# Side-chain recognition between a nanobody and a UPF0102 protein

The target was UPF0102 protein SAMN03080614_10395, from Proteinivoraceae.

Target sequence: MNKQQLAKNGEDIAAQYLQSQGLILIRKNFRCKLGEIDLILQDKETIVFCEVKTRTNLKFGDPLEAIDKKKLNKLVKLAQYYLITEKNNNPFRIDCVGIYIQGEDYFINWIKNCTL

Starting nanobody, numbered sequentially along the chain: QVQLVESGGGLVQPGGSLRLSCAASGFTISDYNMAWFRQAPGKEREGVSWLFTALNRTTYVDSVKDRFTISRHNANNTVYLQMNMLKPEDTAIYYCAAIPRFLISKNRGKYDYWGQGTQVTVSS

The two are predicted to dock like this:
Amino acid sequence: MNKQQLAKNGEDIAAQYLQSQGLILIRKNFRCKLGEIDLILQDKETIVFCEVKTRTNLKFGDPLEAIDKKKLNKLVKLAQYYLITEKNNNPFRIDCVGIYIQGEDYFINWIKNCTL
Amino acid sequence: QVQLVESGGGLVQPGGSLRLSCAASGFTISDYNMAWFRQAPGKEREGVSWLFTALNRTTYVDSVKDRFTISRHNANNTVYLQMNMLKPEDTAIYYCAAIPRFLISKNRGKYDYWGQGTQVTVSS
């Protein structure tokens, strides 16, 4: 499975997982001049912008690498741009979902509000 | 105390039907991926059906596809296995198993919680 297919599978799994937790999926793979957002969802009043990380070389319990400050700043700008464009005044947050794939097994790690 | 208790096994003729129940206590089944495994005499325990709550998805091994249906009833915290068109080769002890919803696996070695099993015998 090539890198592009692996990332798409991970994003599909993350979207299914978050929806099973009660979130409403708004958009996948939003793109604009500033960059791209993997998943956009709604958690009650809050708009959730979610970064999905898919890994095949980690095991359950291995730490996920942190989103670096540069990527985080970019995500915040993208989220603000999206909300302005959609004329949406709701609060937002940025989440991260790690999808660990080992053979046919998946481990899912969801970190809410990973801007802290 | 976490418990899984299977029931509904028995003796049935080929072509018959049985419905197995797995009553869970000590946890809420909506927080877990649930599965049925079986073990025939002299064989290793093998997967039969999985209910991946995390993905809202059911799956089956090929040998039982279109004959068996896994389902759940959250209000009574119970998982079911409807078994139709039963064959002698379906004869086994059937086990209910659970794994936290964040881990999606068909591998028996990953399952944390197991019931005692219920015997299904298909014999003419």

All structures and outcomes described here were computed, and none was measured.

Mutant 1. With F102T in CDR3, the binder ended up with better predicted binding. F102 had rested against target F60 and F107. Threonine gave up F60 but kept F107 and the main-chain hydrogen bond to target strand residue I108, while binder R101 lost a bond to the backbone of target S20. These losses did not explain the gain. The mutant became the parent sequence.

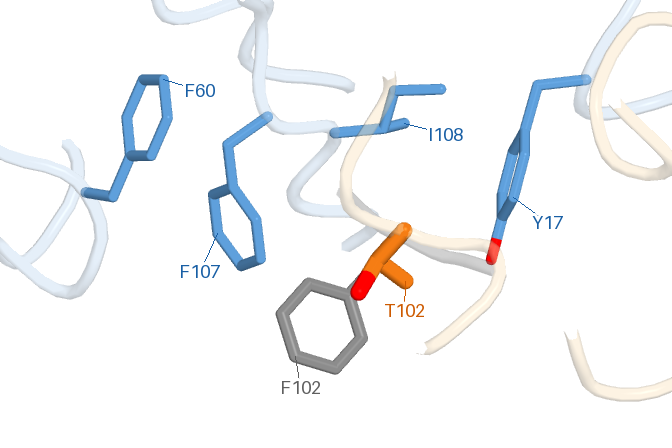
F102T, with the old side chain gray, the new one orange and target Y17, F60, F107 and I108 blue. Each close-up shows one of several predicted models, with close polar atoms joined by dashes; the description keeps to bonds found in a majority of the models.

Mutant 2. After I104Y and N107G in CDR3, predicted binding deteriorated sharply, and the parent sequence was kept. Binder I104 had paired its backbone with target Y106 and lain against Y106 and I108, whereas binder N107 had only grazed target D105. No reliable complex emerged, so crowding of the strand pairing by tyrosine remained a conjecture.

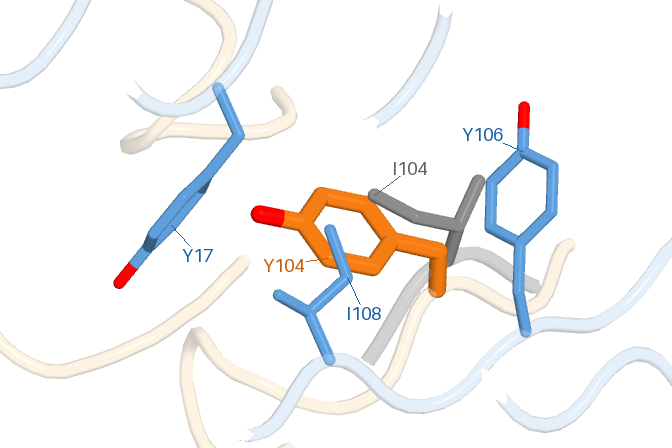
I104Y beside target Y17, Y106 and I108.

Mutant 3. The CDR3 variant carrying R101K and G109E was predicted to roughly match the affinity of the parent sequence, and was not retained. Lysine kept the positive charge but exchanged arginine's hydrogen bond to target S20 for a marginal contact with Q21. Binder position 109 stayed unengaged. Binder L55 gained target Q16 as I104 lost target I108, changes that may have offset each other.

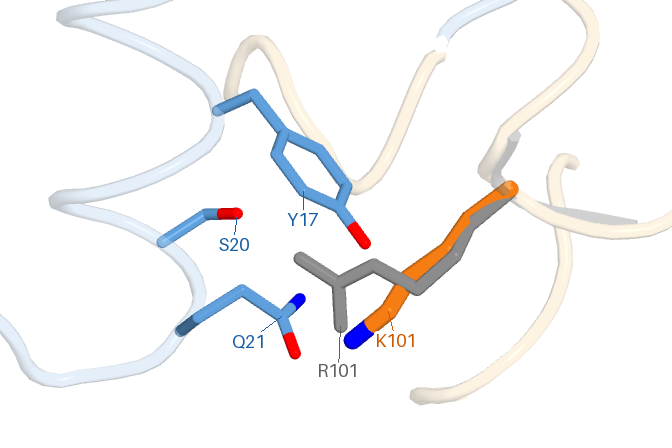
R101K near target Y17, S20 and Q21.

Mutant 4. With L55W in CDR2, the modelled binder held the target far less firmly, and the edit was dropped. Leucine had made a nonpolar contact with I13 on a target helix. The mutant could not be placed with confidence, perhaps because the indole was too large for that site.

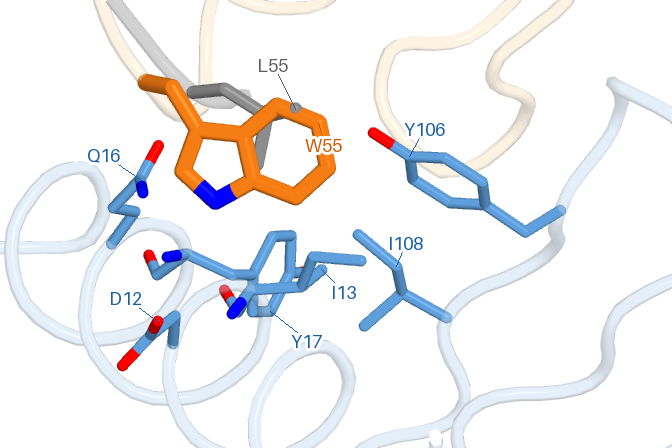
L55W overlaid on the parent pose, with target I13, Q16, Y17 and Y106.

Mutant 5. As for A54Y in CDR2 with L103Y and I104N in CDR3, predicted binding ended up far worse, and the parent sequence stood. The original residues had offered nonpolar surfaces to the target: A54 to Y17, L103 to F60, and I104 to Y106 and I108. Added bulk or polarity could have spoiled any of these, but there was no dependable structure to tell which.

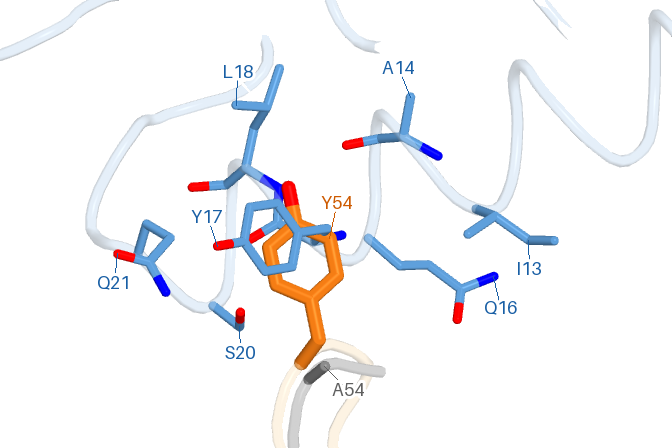
A54Y overlaid on the parent pose, with target Q16, Y17, S20 and Q21.

Mutant 6. After F52W in CDR2 and I99V and R101K in CDR3, computed binding remained comparable, and the edits were not carried forward. Binder positions 52 and 99 made no lasting target contact before or after. K101 lay against target Y17, replacing arginine's bond to S20. Binder L55 and T102 gained packing, but A54 lost its bond to target S20 and I104 lost target I108, apparently an even trade.

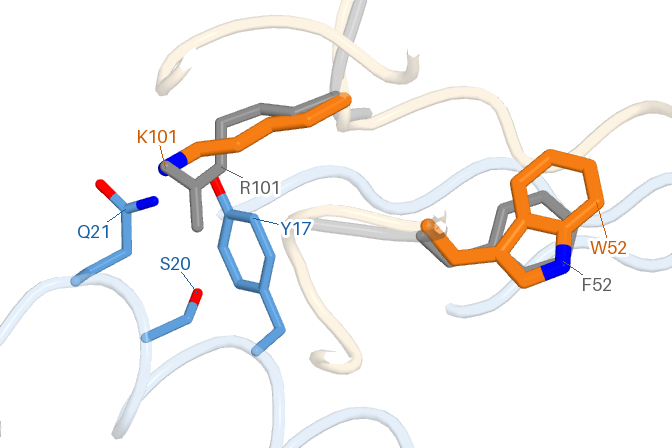
R101K and F52W, with target Y17, S20 and Q21.

Mutant 7. The CDR3 variant with S105R and N107R was predicted to lose much of its affinity and was discarded. Binder S105 had sat against target D105 and hydrogen-bonded to it, with N107 at the fringe. Arginines might seem natural partners for an aspartate, yet no credible binding mode was found. The close fit of a small hydroxyl side chain possibly mattered more than opposite charge.

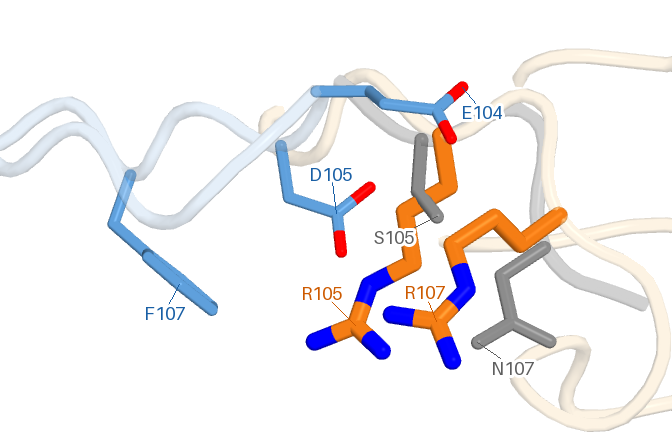
S105R and N107R near target E104, D105 and F107.

Mutant 8. With L55N in CDR2, the binder was expected to hold the target far less firmly, so leucine stayed. Asparagine is close to leucine in size but would present a polar amide to target I13, and the resulting model was unreliable. Together with L55W, this suggested that the site needed both moderate size and nonpolar character.

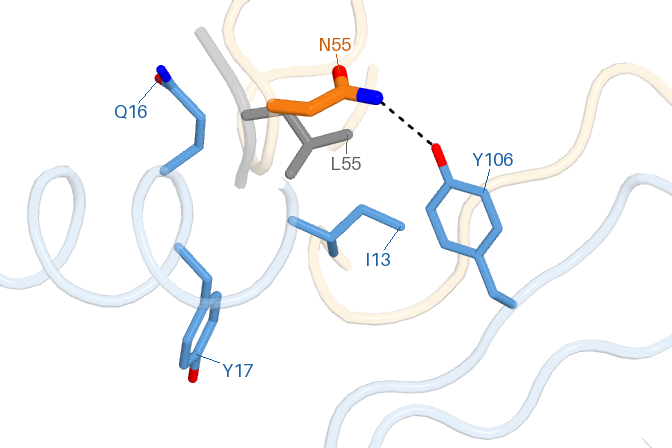
L55N overlaid on the parent pose, with target I13, Q16, Y17 and Y106.

Mutant 9. Given L55P in CDR2 and T102V in CDR3, the binder ended up far worse in predicted binding, with no well-defined placement, and neither edit was kept. Proline removed the leucine that met target I13 and would constrain the loop. Valine preserved the shape of T102, which had met target F107 and I108, but lacked its hydroxyl. The earlier results at position 55 made proline the likelier cause, without proving it.

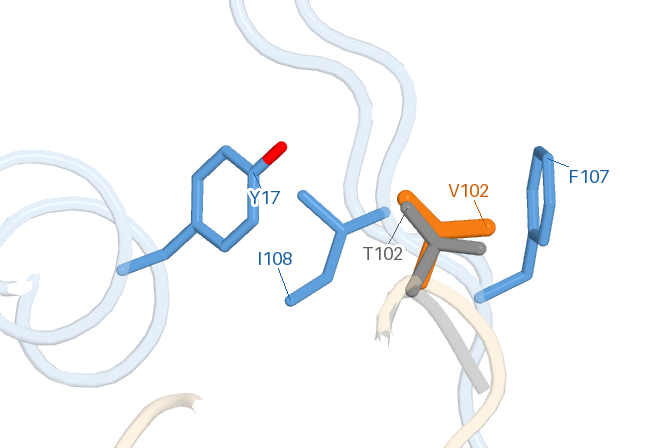
T102V beside target Y17, F107 and I108.

Mutant 10. After R101F and L103V in CDR3, modelled binding deteriorated greatly, leaving the parent sequence in place. A phenyl ring could not reproduce arginine's hydrogen bond to target S20, and valine shortened the side chain that had reached target F60. The complex was too uncertain to show which change mattered.

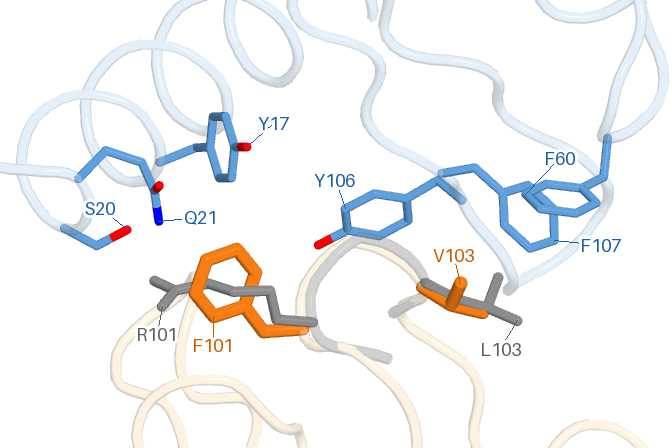
R101F and L103V, with target Y17, S20, F60 and F107.

Mutant 11. The variant combining T53Q and A54N in CDR2 with K110Q in CDR3 lost much of its predicted affinity and was set aside. Binder T53 and K110 had only brushed target S20 and D105, respectively, while A54 had nestled against target Y17 and bonded through its backbone to S20. A larger, polar residue may have fitted poorly so near the helix, although no trustworthy structure was available to confirm it.

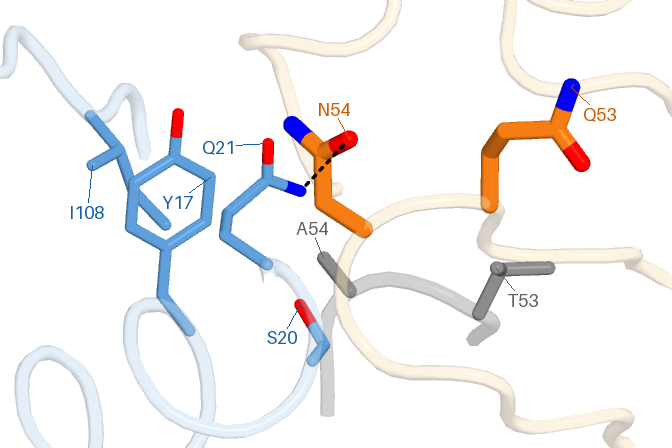
A54N and T53Q near target Y17, S20, Q21 and I108.

Mutant 12. With I99V, R101K and L103V in CDR3, the modelled binder held the target more firmly and became the parent sequence. K101 now lay along target Y17 and hydrogen-bonded to both the side chain and backbone of S20, a role suited to a hydrocarbon stem with an amine tip. V103 met target F107, where leucine had met F60, and V99 made no stable contact. Binder L55, T102 and K110 gained packing on target Q16, I108 and F107, respectively, although A54, T102 and I104 also lost contacts. Each edit had appeared earlier in a neutral or poorer mutant, so the benefit seemed to depend on the combination.

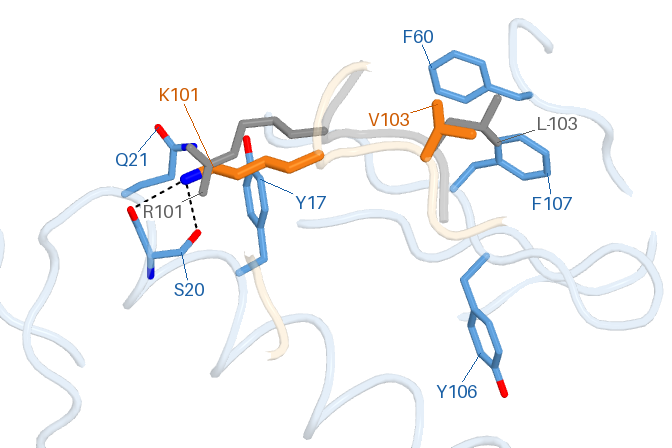
R101K and L103V, with target Y17, S20, F60 and F107.

Mutant 13. As for T102Y and N107Q in CDR3, predicted binding ended up about as before, and the parent sequence was unchanged. Tyrosine kept threonine's contacts with target Y17 and I108 and added F60. Target D105 gained a hydrogen bond from binder Q107 and a salt bridge from K110. The richer contacts brought no clear advantage, for reasons the model did not reveal.

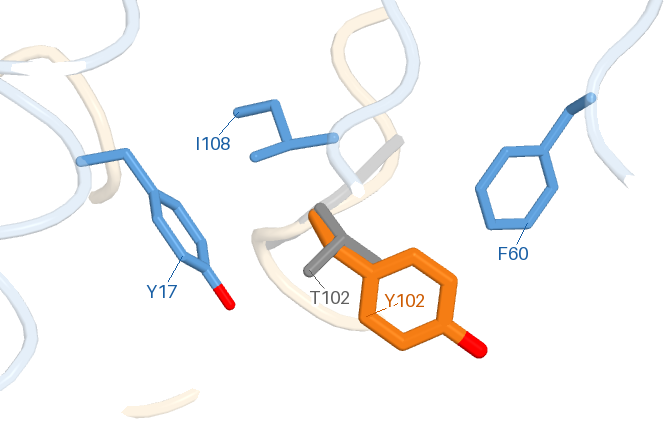
T102Y beside target Y17, F60 and I108.

Mutant 14. After T102I, V103F and S105Y in CDR3, computed binding deteriorated severely, and all three were dropped. The original residues had run along the target strand, meeting I108, F107 and D105 in turn. Enlarging them together may have prevented the backbones from approaching, but the mutant gave no convincing complex to inspect.

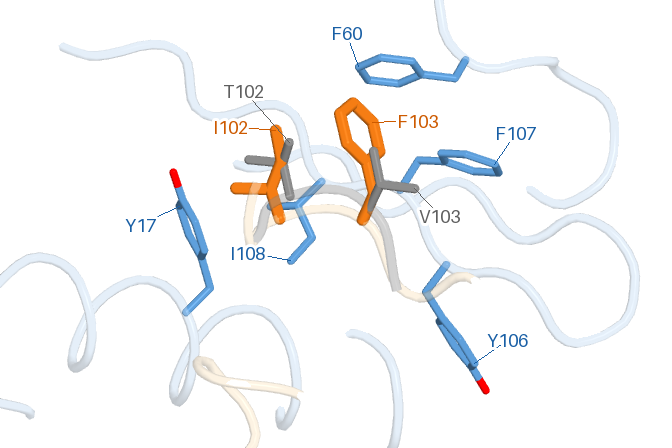
T102I and V103F overlaid on the parent pose, with target Y17, F60, F107 and I108.

Mutant 15. The variant with R57L in CDR2 and K101L and V103W in CDR3 was predicted to lose a great deal of affinity and was not kept. Binder position 57 went from skimming target Q16 to no stable contact. W103 still met target F107, which gained binder T102 and lost K110. L101 only grazed the target and, lacking an amine, lost the bonds to S20, a plausible but unisolated cause of the decline.

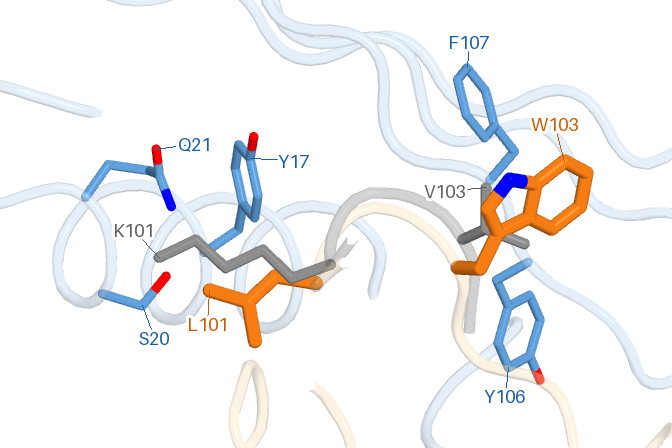
K101L and V103W, with target Y17, S20, Q21 and F107.

Mutant 16. With A54Y in CDR2 and T102A and I104V in CDR3, the modelled binder held the target far less firmly, and the parent sequence stood. A102 and V104 preserved their predecessors' packing and backbone bonds. Y54 reached beyond target Y17 to Q16 and I108, but binder L55 lost target I13 and Q16, and K101 lost target Y17. The tyrosine may therefore have won its contacts by displacing its neighbours from the helix.

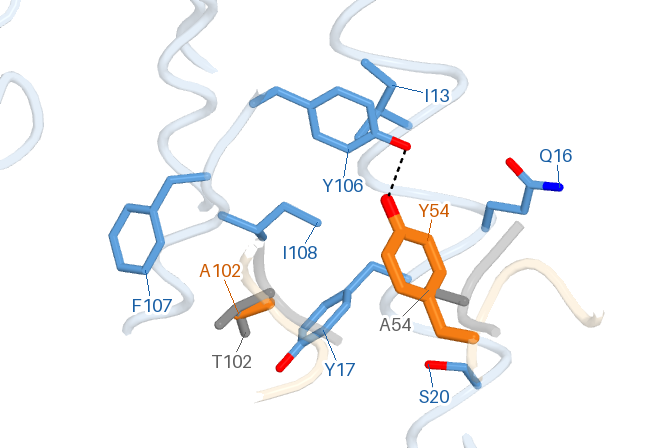
A54Y and T102A, with target I13, Q16, Y17 and I108.

Mutant 17. As for F52W and T53S in CDR2, the binder ended up with better predicted binding and became the parent sequence. Position 52 still made no lasting target contact, and S53 came just within reach of target S20. Binder A54 exchanged its packing on target Y17 for a backbone hydrogen bond with that residue. The gain may have come indirectly through loop shape, and could not be assigned to either edit alone.

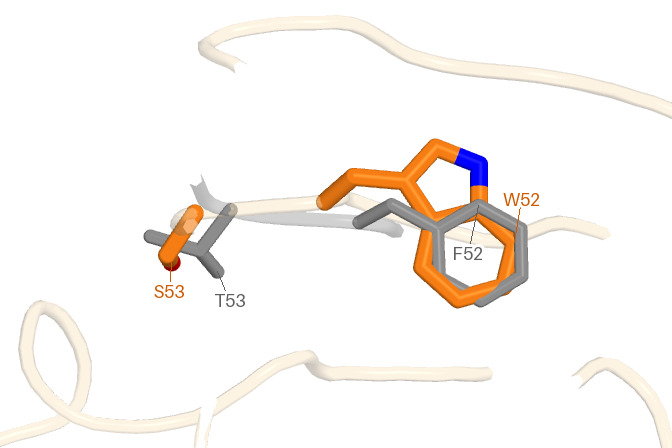
T53S and F52W, with no target residue close enough to be drawn.

Mutant 18. After S105V in CDR3, predicted binding deteriorated steeply, and serine was retained. Valine replaced the hydroxyl suited to bonding with target D105 with a branched nonpolar group, and the binder could no longer be positioned reliably. This single edit supported the inference that the site needed a small hydrogen-bond donor, consistent with the arginine and tyrosine mutants.

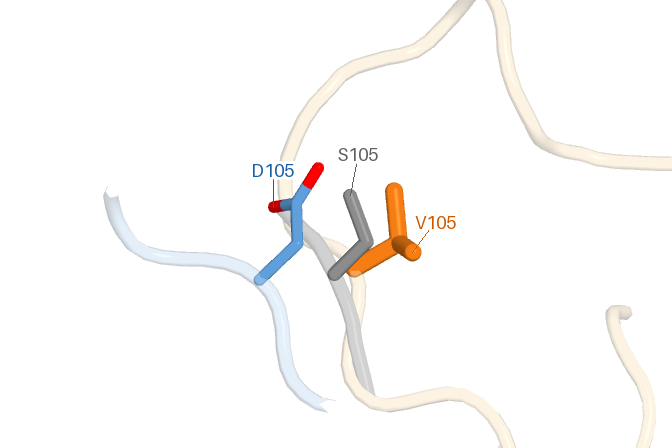
S105V overlaid on the parent pose, with target D105.

The best design was mutant 17, which carried F52W, T53S, I99V, R101K, F102T and L103V. Its interface was modelled with confidence, and its predicted binding was far better than that of the starting nanobody.

Final sequence: QVQLVESGGGLVQPGGSLRLSCAASGFTISDYNMAWFRQAPGKEREGVSWLWSALNRTTYVDSVKDRFTISRHNANNTVYLQMNMLKPEDTAIYYCAAVPKTVISKNRGKYDYWGQGTQVTVSS

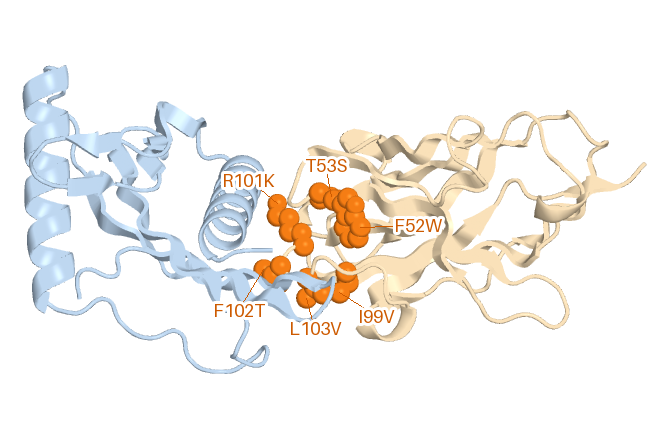
The final complex, with the target pale blue, the binder pale orange and side chains differing from the start as orange spheres.

Overall, the predictions favored a binder that engaged both a strand and a helix of the target. Along the strand, binder positions 102 and 104 paired their backbones with target I108 and Y106. The favored side chains were threonine at 102 (tyrosine was tolerated alongside N107Q), compact nonpolar valine at 103 against target F107, isoleucine at 104, and small, polar serine at 105 against target D105. Binder K110 added packing on target F107.

On the helix, the predictions favored a small alanine at binder position 54 beside target Y17, leucine at 55 against target I13 and Q16, and lysine at 101 spanning target Y17 and S20, accompanied by binder W52, S53 and V99. They most clearly disfavored a bulky or polar replacement for L55 and a nonpolar one for S105. On the weaker evidence of combined edits, they also argued against enlarging A54, removing the hydrogen-bond donor at 101, or placing an aromatic or polar residue at 104.